# Side-chain replacements in a nanobody against a Lachnospiraceae redox disulfide domain protein

The target is the hybrid cluster protein-associated redox disulfide domain-containing protein from Lachnospiraceae, or possibly one domain of it.

Target sequence: MGLKDLLFGNEEGERTEMENENLVTTEMLVGDIITKHPLAAQFLMECGMGCIHCPASQMESLAEACAVHGIDGEEIVDALNDYLAEHNA

Starting nanobody, numbered sequentially along the chain: QLQLVETGGGLVKPGGSLRLSCVVSGFWRSILALAWVRQAPGKELEWVSSIRVRKGTTYYEDSVKGRFTISTDNAKNTLYLQMSSLKPEDTAVYYCARAAPADPGSVSGMSHWGQGTQVTVSS

A model of the two together, with the target as the first chain:
């Protein structure tokens, strides 16, 4: 067990390291995600989140938006990050 | 680009079996759901089966439950449909498609369709 895994169960250090990798998280607002990663909008729409351009949807976290559509936010974020990494985005 | 190619169709007698394959080229890891859809001559597209690739959850149209089995092989980037107890009513062109994980049986939500493979069930 490394200190990084724990970071005291504290996410701040881990989030800083994850920001160095430019990863999307489920806690980010959908609007911020698609602004930072334009390719994410098409990806999320293809996952069945067709209302992603709606102002109300953009003010939700990715986790909240996924819950509204009955899909697992952790699964989506993992697939999205894989997709963005493959497309250098 | 993501491309899907179906193979394995053919002529088979009623009661027979056939396995369809759908090989995916492109980035397999971004795929969350895949589906089989069929179209009989002169009829609309009919959803057959879907699978949530990472979760393994499977879904079947009522008329094929117990006869068809959908599966994936991640090492080969391949979707399968094992068909058994085939009936003349199963005659159709079978397509694979990328499905939306939010509603994996919704044909309108599907994309990246393959070109299809003909299955003919006849005496």
């Amino acid at each position: 067990m490394g200190l990084k895994d724990l970071l005291f169960g504290n996410e701040e250090g881990e989030r800083t390291e994850m920001e160095n990798e430019n990863l999307v998280t489920t806690e980010m607002l959908v609007g911020d995600i698609i602004t930072k990663h334009p390719l994410a909008a098409q990806f999320l729409m293809e996952c069945g989140m067709g209302c992603i351009h709606c102002p109300a949807s953009q003010m939700e976290s990715l986790a909240e938006a996924c819950a509204v559509h009955g899909i697992d936010g952790e699964e989506i974020v993992d697939a999205l990050n894989d997709y963005l990494a493959e497309h250098n985005a | 680009q993501l491309q899907l190619v179906e193979t394995g169709g053919g002529l088979v007698k009623p009661g027979g079996s056939l396995r369809l394959s759908c090989v995916v080229s492109g980035f397999w890891r971004s795929i969350l759901a895949l589906a089989w859809v069929r179209q009989a001559p002169g009829k609309e597209l009919e959803w057959v089966s879907s699978i949530r690739v990472r979760k393994g959850t499977t879904y079947y149209e009522d008329s094929v439950k117990g006869r068809f089995t959908i599966s994936t092989d991640n090492a080969k980037n391949t979707l399968y449909l094992q068909m058994s107890s085939l009936k003349p009513e199963d005659t159709a062109v079978y397509y694979c498609a990328r499905a939306a994980p939010a509603d994996p049986g919704s044909v309108s939500g599907m994309s990246h369709w393959g070109q299809g493979t003909q299955v003919t069930v006849s005496s």

All structures and binding changes here are computed predictions, not measurements.

## F to R at 27, K to Y at 55

Replacing F with R at position 27 and K with Y at position 55 is predicted to destabilize the complex. In the starting binder, F27 in CDR1 rests on target D82 and E86, and K55 in CDR2 forms a salt bridge with target D72. Tyrosine cannot supply that charge, but the mutant has no reliable placement, so neither replacement can be singled out.

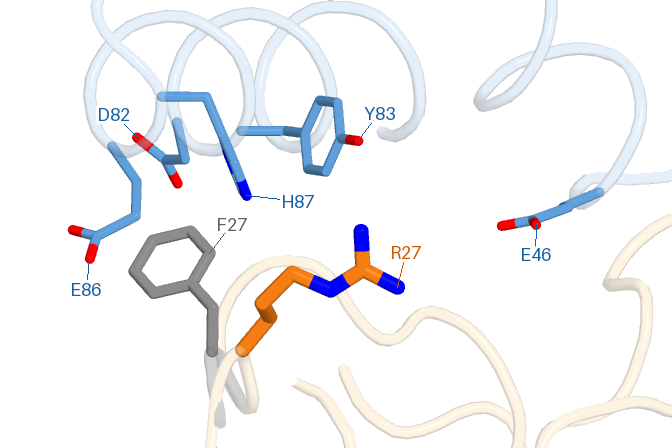
F to R at position 27, overlaid on the earlier pose near target D82 and E86, with the old side chain gray, the new one orange and target residues blue. The close-ups each come from a single predicted structure, whose polar contacts are dashed; some don't hold up in repeat predictions, and the text doesn't count them.

## K to Y at 55, R to W at 98, A to Y at 102

Together, K to Y at position 55, R to W at position 98 and A to Y at position 102 are predicted to be harmful. Binder K55 and R98 originally pair with target D72 and E46, while A102 in CDR3 makes a backbone hydrogen bond to target C47 and lies against G48. Lost charge or added bulk could explain why no dependable pose emerges.

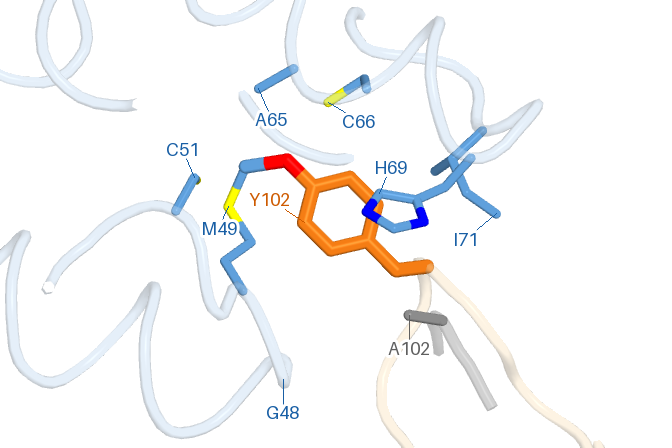
A to Y at position 102, with target G48, H69 and I71.

## R to S at 98

R to S at position 98 is predicted to be harmless, though it brings no gain and is not kept. The short serine loses the salt bridge to target E46 and makes no lasting contact, suggesting that this pairing contributes little.

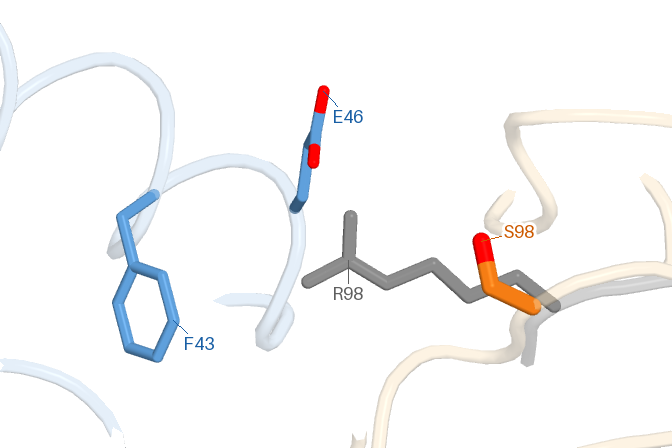
R to S at position 98, with target F43 and E46.

## R to Q at 98

Predicted stability is also about unchanged by R to Q at position 98. Neutral glutamine only grazes target E46, again implying that the charge is dispensable. The starting design stays.

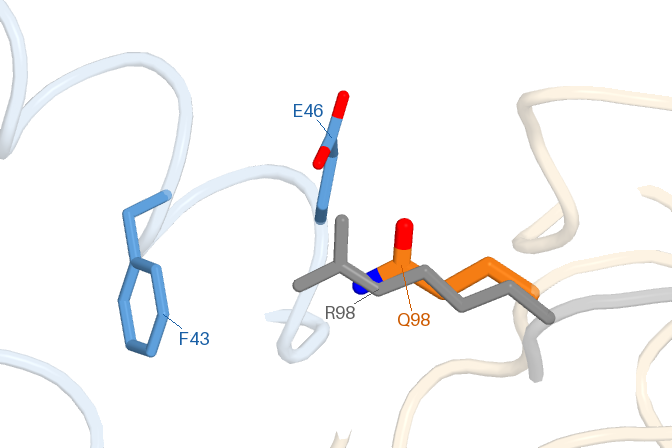
R to Q at position 98, beside target F43 and E46.

## A to G at 100, P to V at 101, A to S at 102

The mutant with A to G at position 100, P to V at position 101 and A to S at position 102 is predicted to form a less stable complex. The original CDR3 stretch covers target C47 and G48, whereas the mutant's position is uncertain. A more flexible, more polar loop may suit this patch less well.

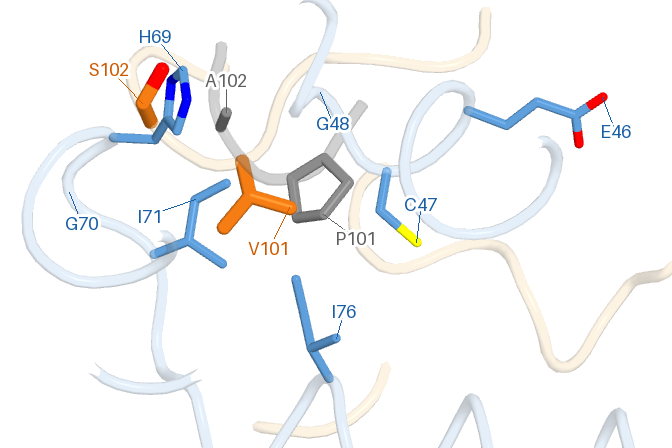
A to S at position 102 and P to V at position 101, with target C47, G48 and I71.

## R to L at 54, P to N at 101, A to Y at 102

Combining R to L at position 54, P to N at position 101 and A to Y at position 102 is predicted to be harmful. Binder R54 lies along target E75, D78 and A79 and forms a salt bridge with D82, which leucine cannot do. Without a trustworthy pose, this loss cannot be separated from the new polarity and bulk near target C47.

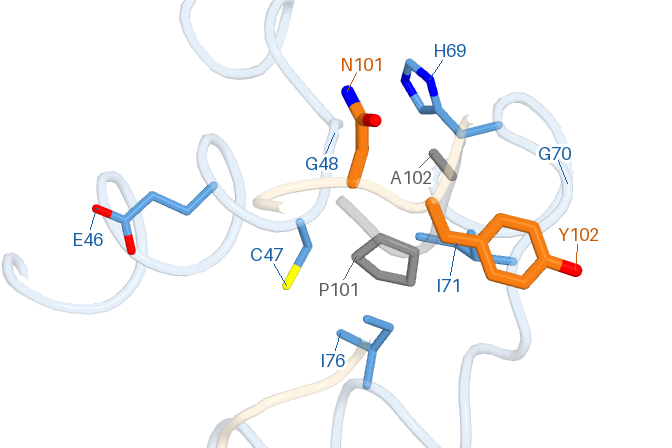
A to Y at position 102 and P to N at position 101, overlaid on the earlier pose near target C47 and G48.

## R to S at 52

R to S at position 52 is predicted to be neutral and is not carried forward. This CDR2 position loses its salt bridge to target E75, while binder R29 gains packing against target D82. The bridge may be worth little, as is common when charges are exposed to water.

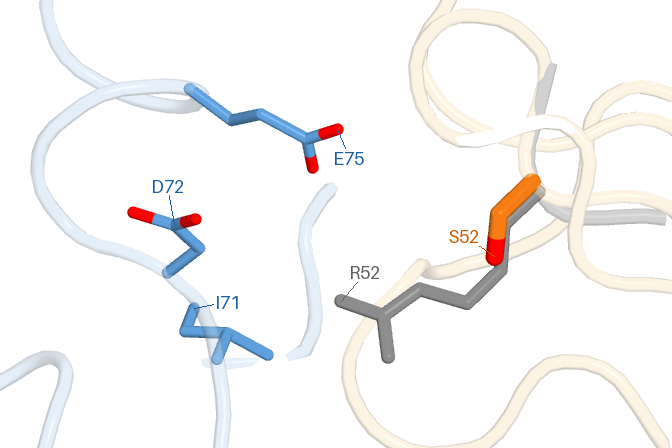
R to S at position 52, with target D72 and E75.

## R to E at 52

Reversing the charge, R to E at position 52, is likewise predicted to be harmless and is not kept. Glutamate makes no persistent target contact, supporting the inference that the bridge to target E75 is optional.

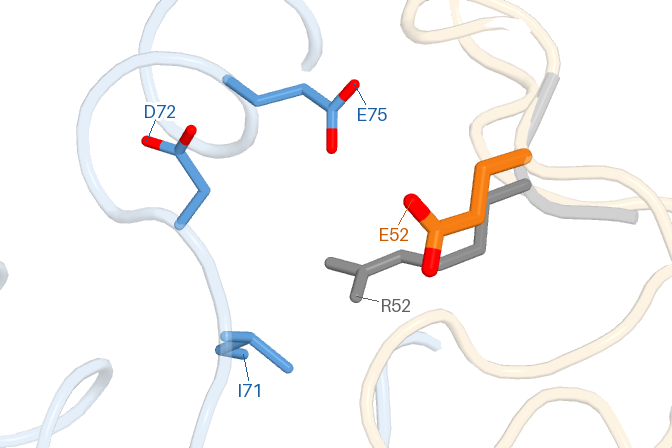
R to E at position 52, near target D72 and E75.

## P to V at 101

On its own, P to V at position 101 is predicted to stabilize the complex, giving the best design so far. Proline only rests on target C47, whereas valine also reaches target I71 and forms a backbone hydrogen bond with C47. Valine's branched hydrophobic side chain and its backbone NH, which proline lacks, plausibly explain the gain. Binder R29 also gains packing on target D82.

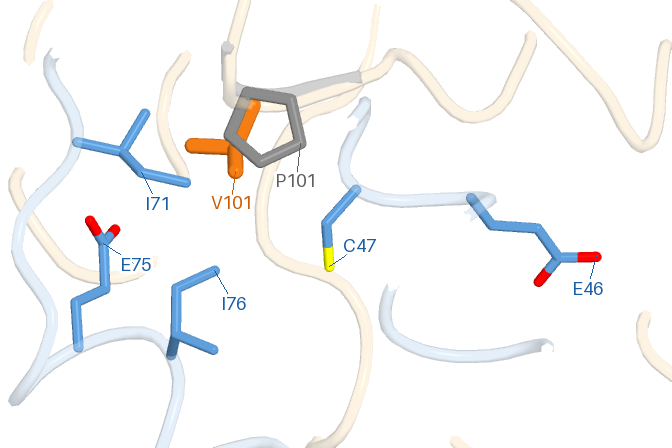
P to V at position 101, with target C47, I71 and I76.

## R to S at 29, A to N at 100, A to G at 102

R to S at position 29, A to N at position 100 and A to G at position 102 are together predicted to destabilize the complex greatly. Beforehand, binder R29 pairs with target D82, A100 skims target E46 to G48, and A102 contacts target G48 and I71. The mutant cannot be placed reliably, perhaps partly because glycine removes a packing methyl group and loosens the loop.

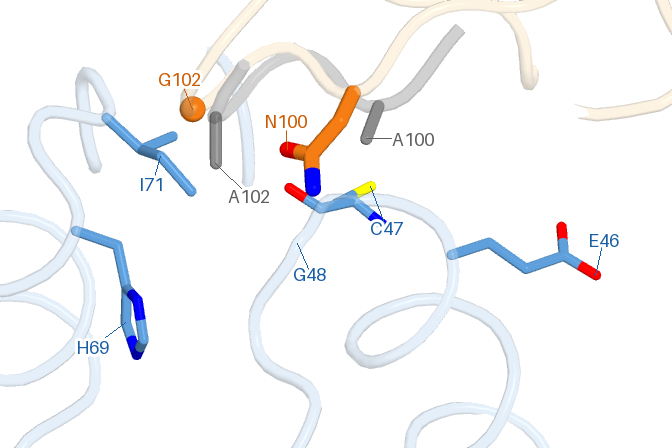
A to G at position 102 and A to N at position 100, with target C47, G48 and I71.

## G to P at 26, F to H at 27, S to W at 30

In CDR1, G to P at position 26, F to H at position 27 and S to W at position 30 are predicted to be very helpful, and all are carried forward. Where S30 meets only target Y83, W30 spreads across target F43, Y83 and H87 and hydrogen bonds to E86. Binder H27 trades packing on target E86 and H87 for a hydrogen bond to E86, and binder R29 shifts its salt bridge from target D82 to E86. Position 26 still makes no steady contact. Covering the aromatic patch with a large indole ring is a plausible cause, although no mutant isolates it.

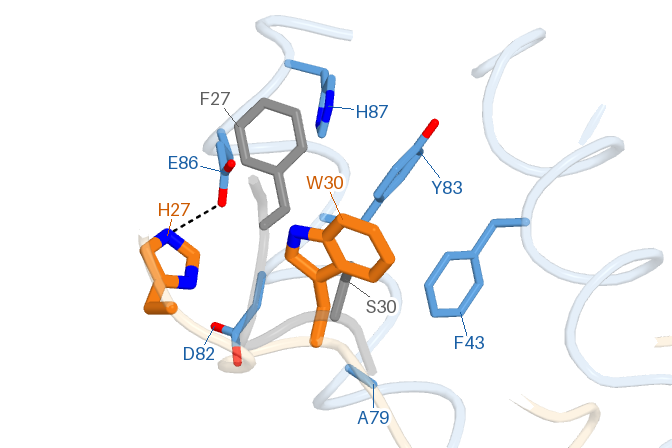
S to W at position 30 and F to H at position 27, with target F43, Y83, E86 and H87.

## R to K at 29, G to L at 109

R to K at position 29 with G to L at position 109 is predicted to make little difference, and neither is kept. Lysine still touches target D82 but loses the bridge to E86, which appears expendable. Leucine, like glycine, merely brushes target E46.

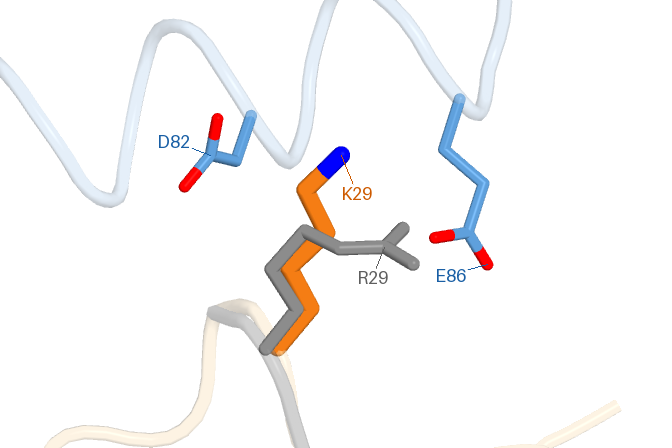
R to K at position 29, with target D82 and E86.

## A to I at 100, G to V at 109

For A to I at position 100 and G to V at position 109, the prediction is strong destabilization. Binder A100 sits against target C47, and G109 hardly meets target E46. The new contacts are uncertain, but branched side chains may crowd the interface or distort CDR3.

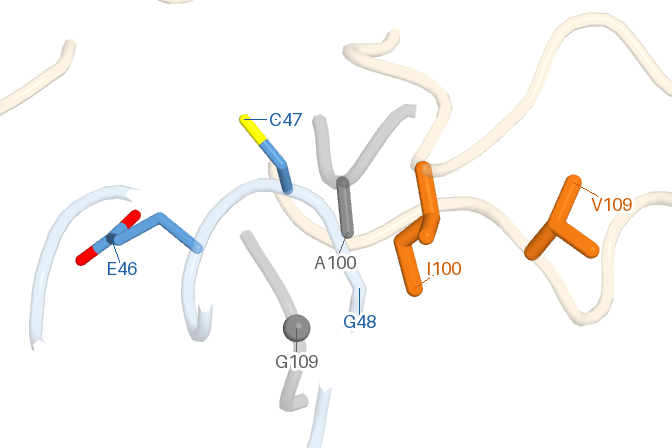
A to I at position 100 and G to V at position 109, with target E46, C47 and G48.

## H to K at 27, R to Q at 52, A to Y at 100

The combination of H to K at position 27, R to Q at position 52 and A to Y at position 100 is predicted to be very harmful. Y100 extends alanine's contact to target E46 and G48, but binder positions 27 and 29 lose their polar bonds to target E86, and Q52 lets go of target E75. Broader contact in CDR3 apparently does not compensate.

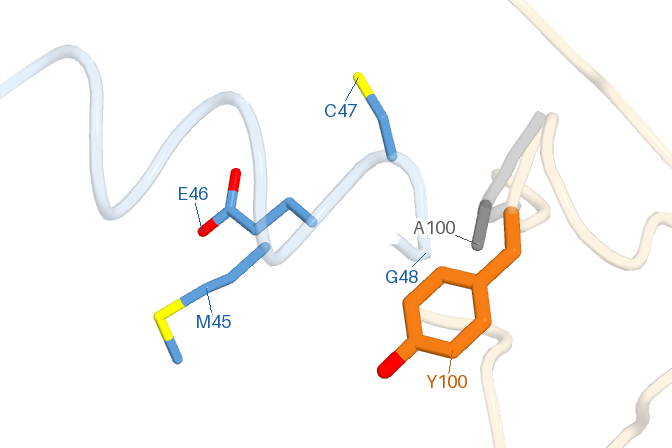
A to Y at position 100, with target E46, C47 and G48.

## W to H at 30, R to V at 52, A to M at 102

W to H at position 30, R to V at position 52 and A to M at position 102 are predicted to destabilize the complex severely. H30 keeps a hydrogen bond to target E86 but loses target F43 and H87, while binder H27 loses its own bond to E86. V52 scarcely reaches target E75. M102 retains its backbone bond and adds target M49 and C66, so the reduced aromatic packing may outweigh these gains.

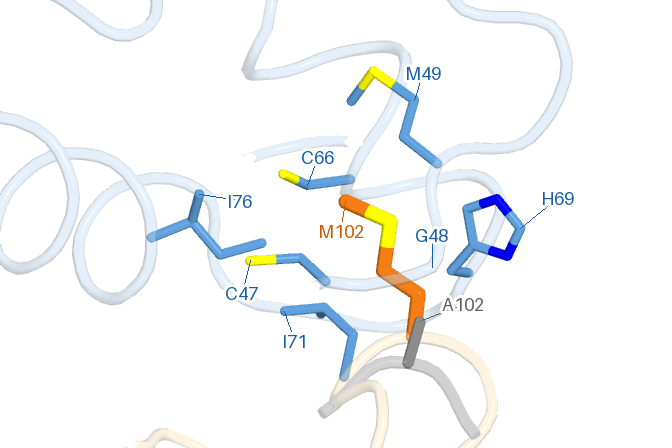
A to M at position 102, with target C47, M49, C66 and H69.

## W to S at 30, V to L at 101, A to G at 102

With W to S at position 30, V to L at position 101 and A to G at position 102, the complex is predicted to be far less stable. No convincing pose is found. Serine is too small to span target F43, Y83 and H87, and the CDR3 replacements may disturb the backbone bonds to target C47.

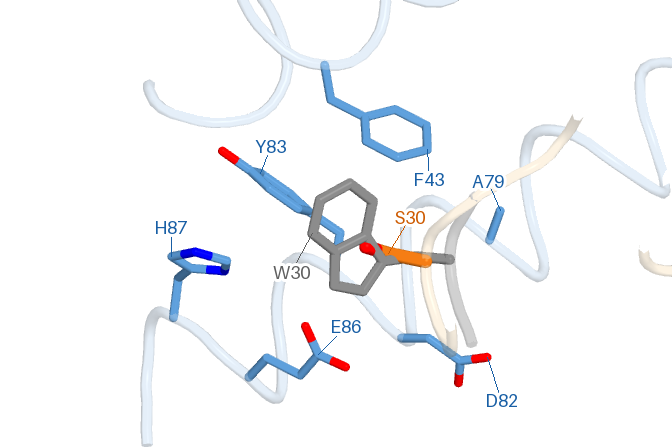
W to S at position 30, with target F43, Y83 and H87.

## L to F at 32, R to H at 52

Pairing L to F at position 32 with R to H at position 52 is predicted to be highly harmful. Binder L32 fits against the target helix at E75, I76 and A79, and R52 pairs with target E75. The mutant's placement is unresolved, but since position 52 tolerates serine and glutamate, the rigid phenyl ring is the likelier problem.

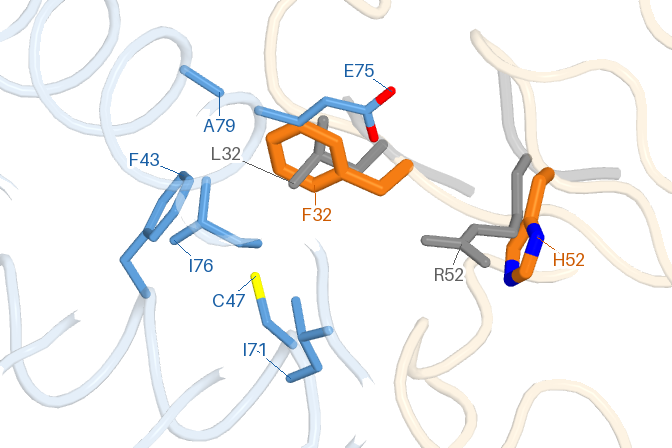
L to F at position 32 and R to H at position 52, with target E75, I76 and A79.

## R to N at 29, R to H at 52

R to N at position 29 and R to H at position 52 are predicted to stabilize the complex, and both join the best design so far. H52 exchanges the salt bridge to target E75 for a hydrogen bond, while N29 gives up the bridge to target E86 and only skims D82 and E86. Binder H27, W30 and S111 gain packing on target E86, D82 and E46, respectively, as binder K55 leaves target E75. Removing the long arginines may let neighbours settle closer.

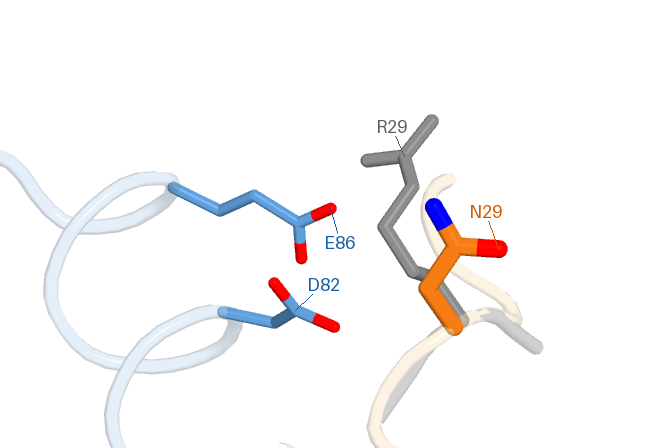
R to N at position 29, with target D82 and E86.

## L to D at 32, V to I at 101

L to D at position 32 with V to I at position 101 is predicted to be very harmful and is not kept. Binder L32 contacts target E75 and A79, and V101 contacts target C47 and I71. The mutant has no reliable pose, but aspartate would put a negative charge beside target E75, and isoleucine might crowd CDR3.

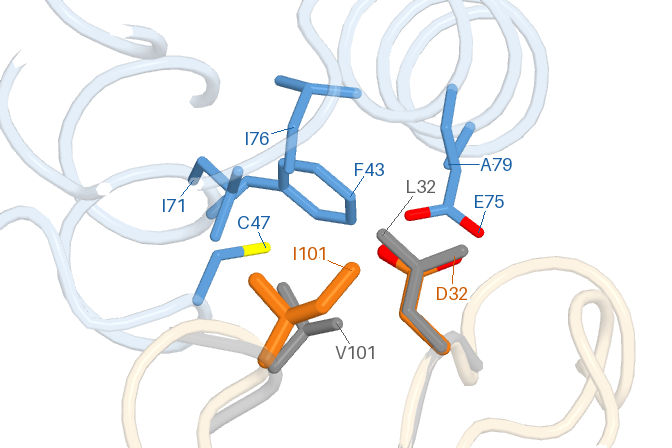
V to I at position 101 and L to D at position 32, overlaid on the earlier pose near target C47, I71, E75 and A79.

## The resulting design and the target's preferences

The best design overall carries P26, H27, N29, W30, H52 and V101, and is predicted to form a far more stable complex than the starting nanobody, with a confidently modelled interface.

Final sequence: QLQLVETGGGLVKPGGSLRLSCVVSPHWNWILALAWVRQAPGKELEWVSSIHVRKGTTYYEDSVKGRFTISTDNAKNTLYLQMSSLKPEDTAVYYCARAAVADPGSVSGMSHWGQGTQVTVSS

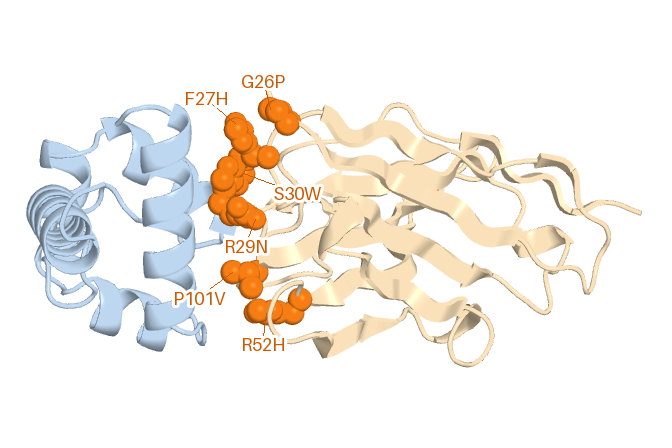
The whole final complex, with the target pale blue, the binder pale orange and side chains that differ from the start as orange spheres.

The predictions favor a large aromatic at binder position 30 over target F43, Y83 and H87, with H27 and W30 both hydrogen bonding to target E86. They also favor leucine at position 32 against the target helix, and a compact, nonpolar A100, V101 and A102, whose backbone pairs with target C47.

Charge appears to matter unevenly. Binder R54 and K55 retain salt bridges to target D82 and D72, though neither is tested alone. The arginines at 29, 52 and 98 seem dispensable, and the smaller, polar N29 and H52 are favored as a pair. The predictions disfavor shrinking W30, placing an aromatic or acid at 32, and putting glycine or larger side chains at 100 or 102, although each of these warnings comes from mutants with several replacements.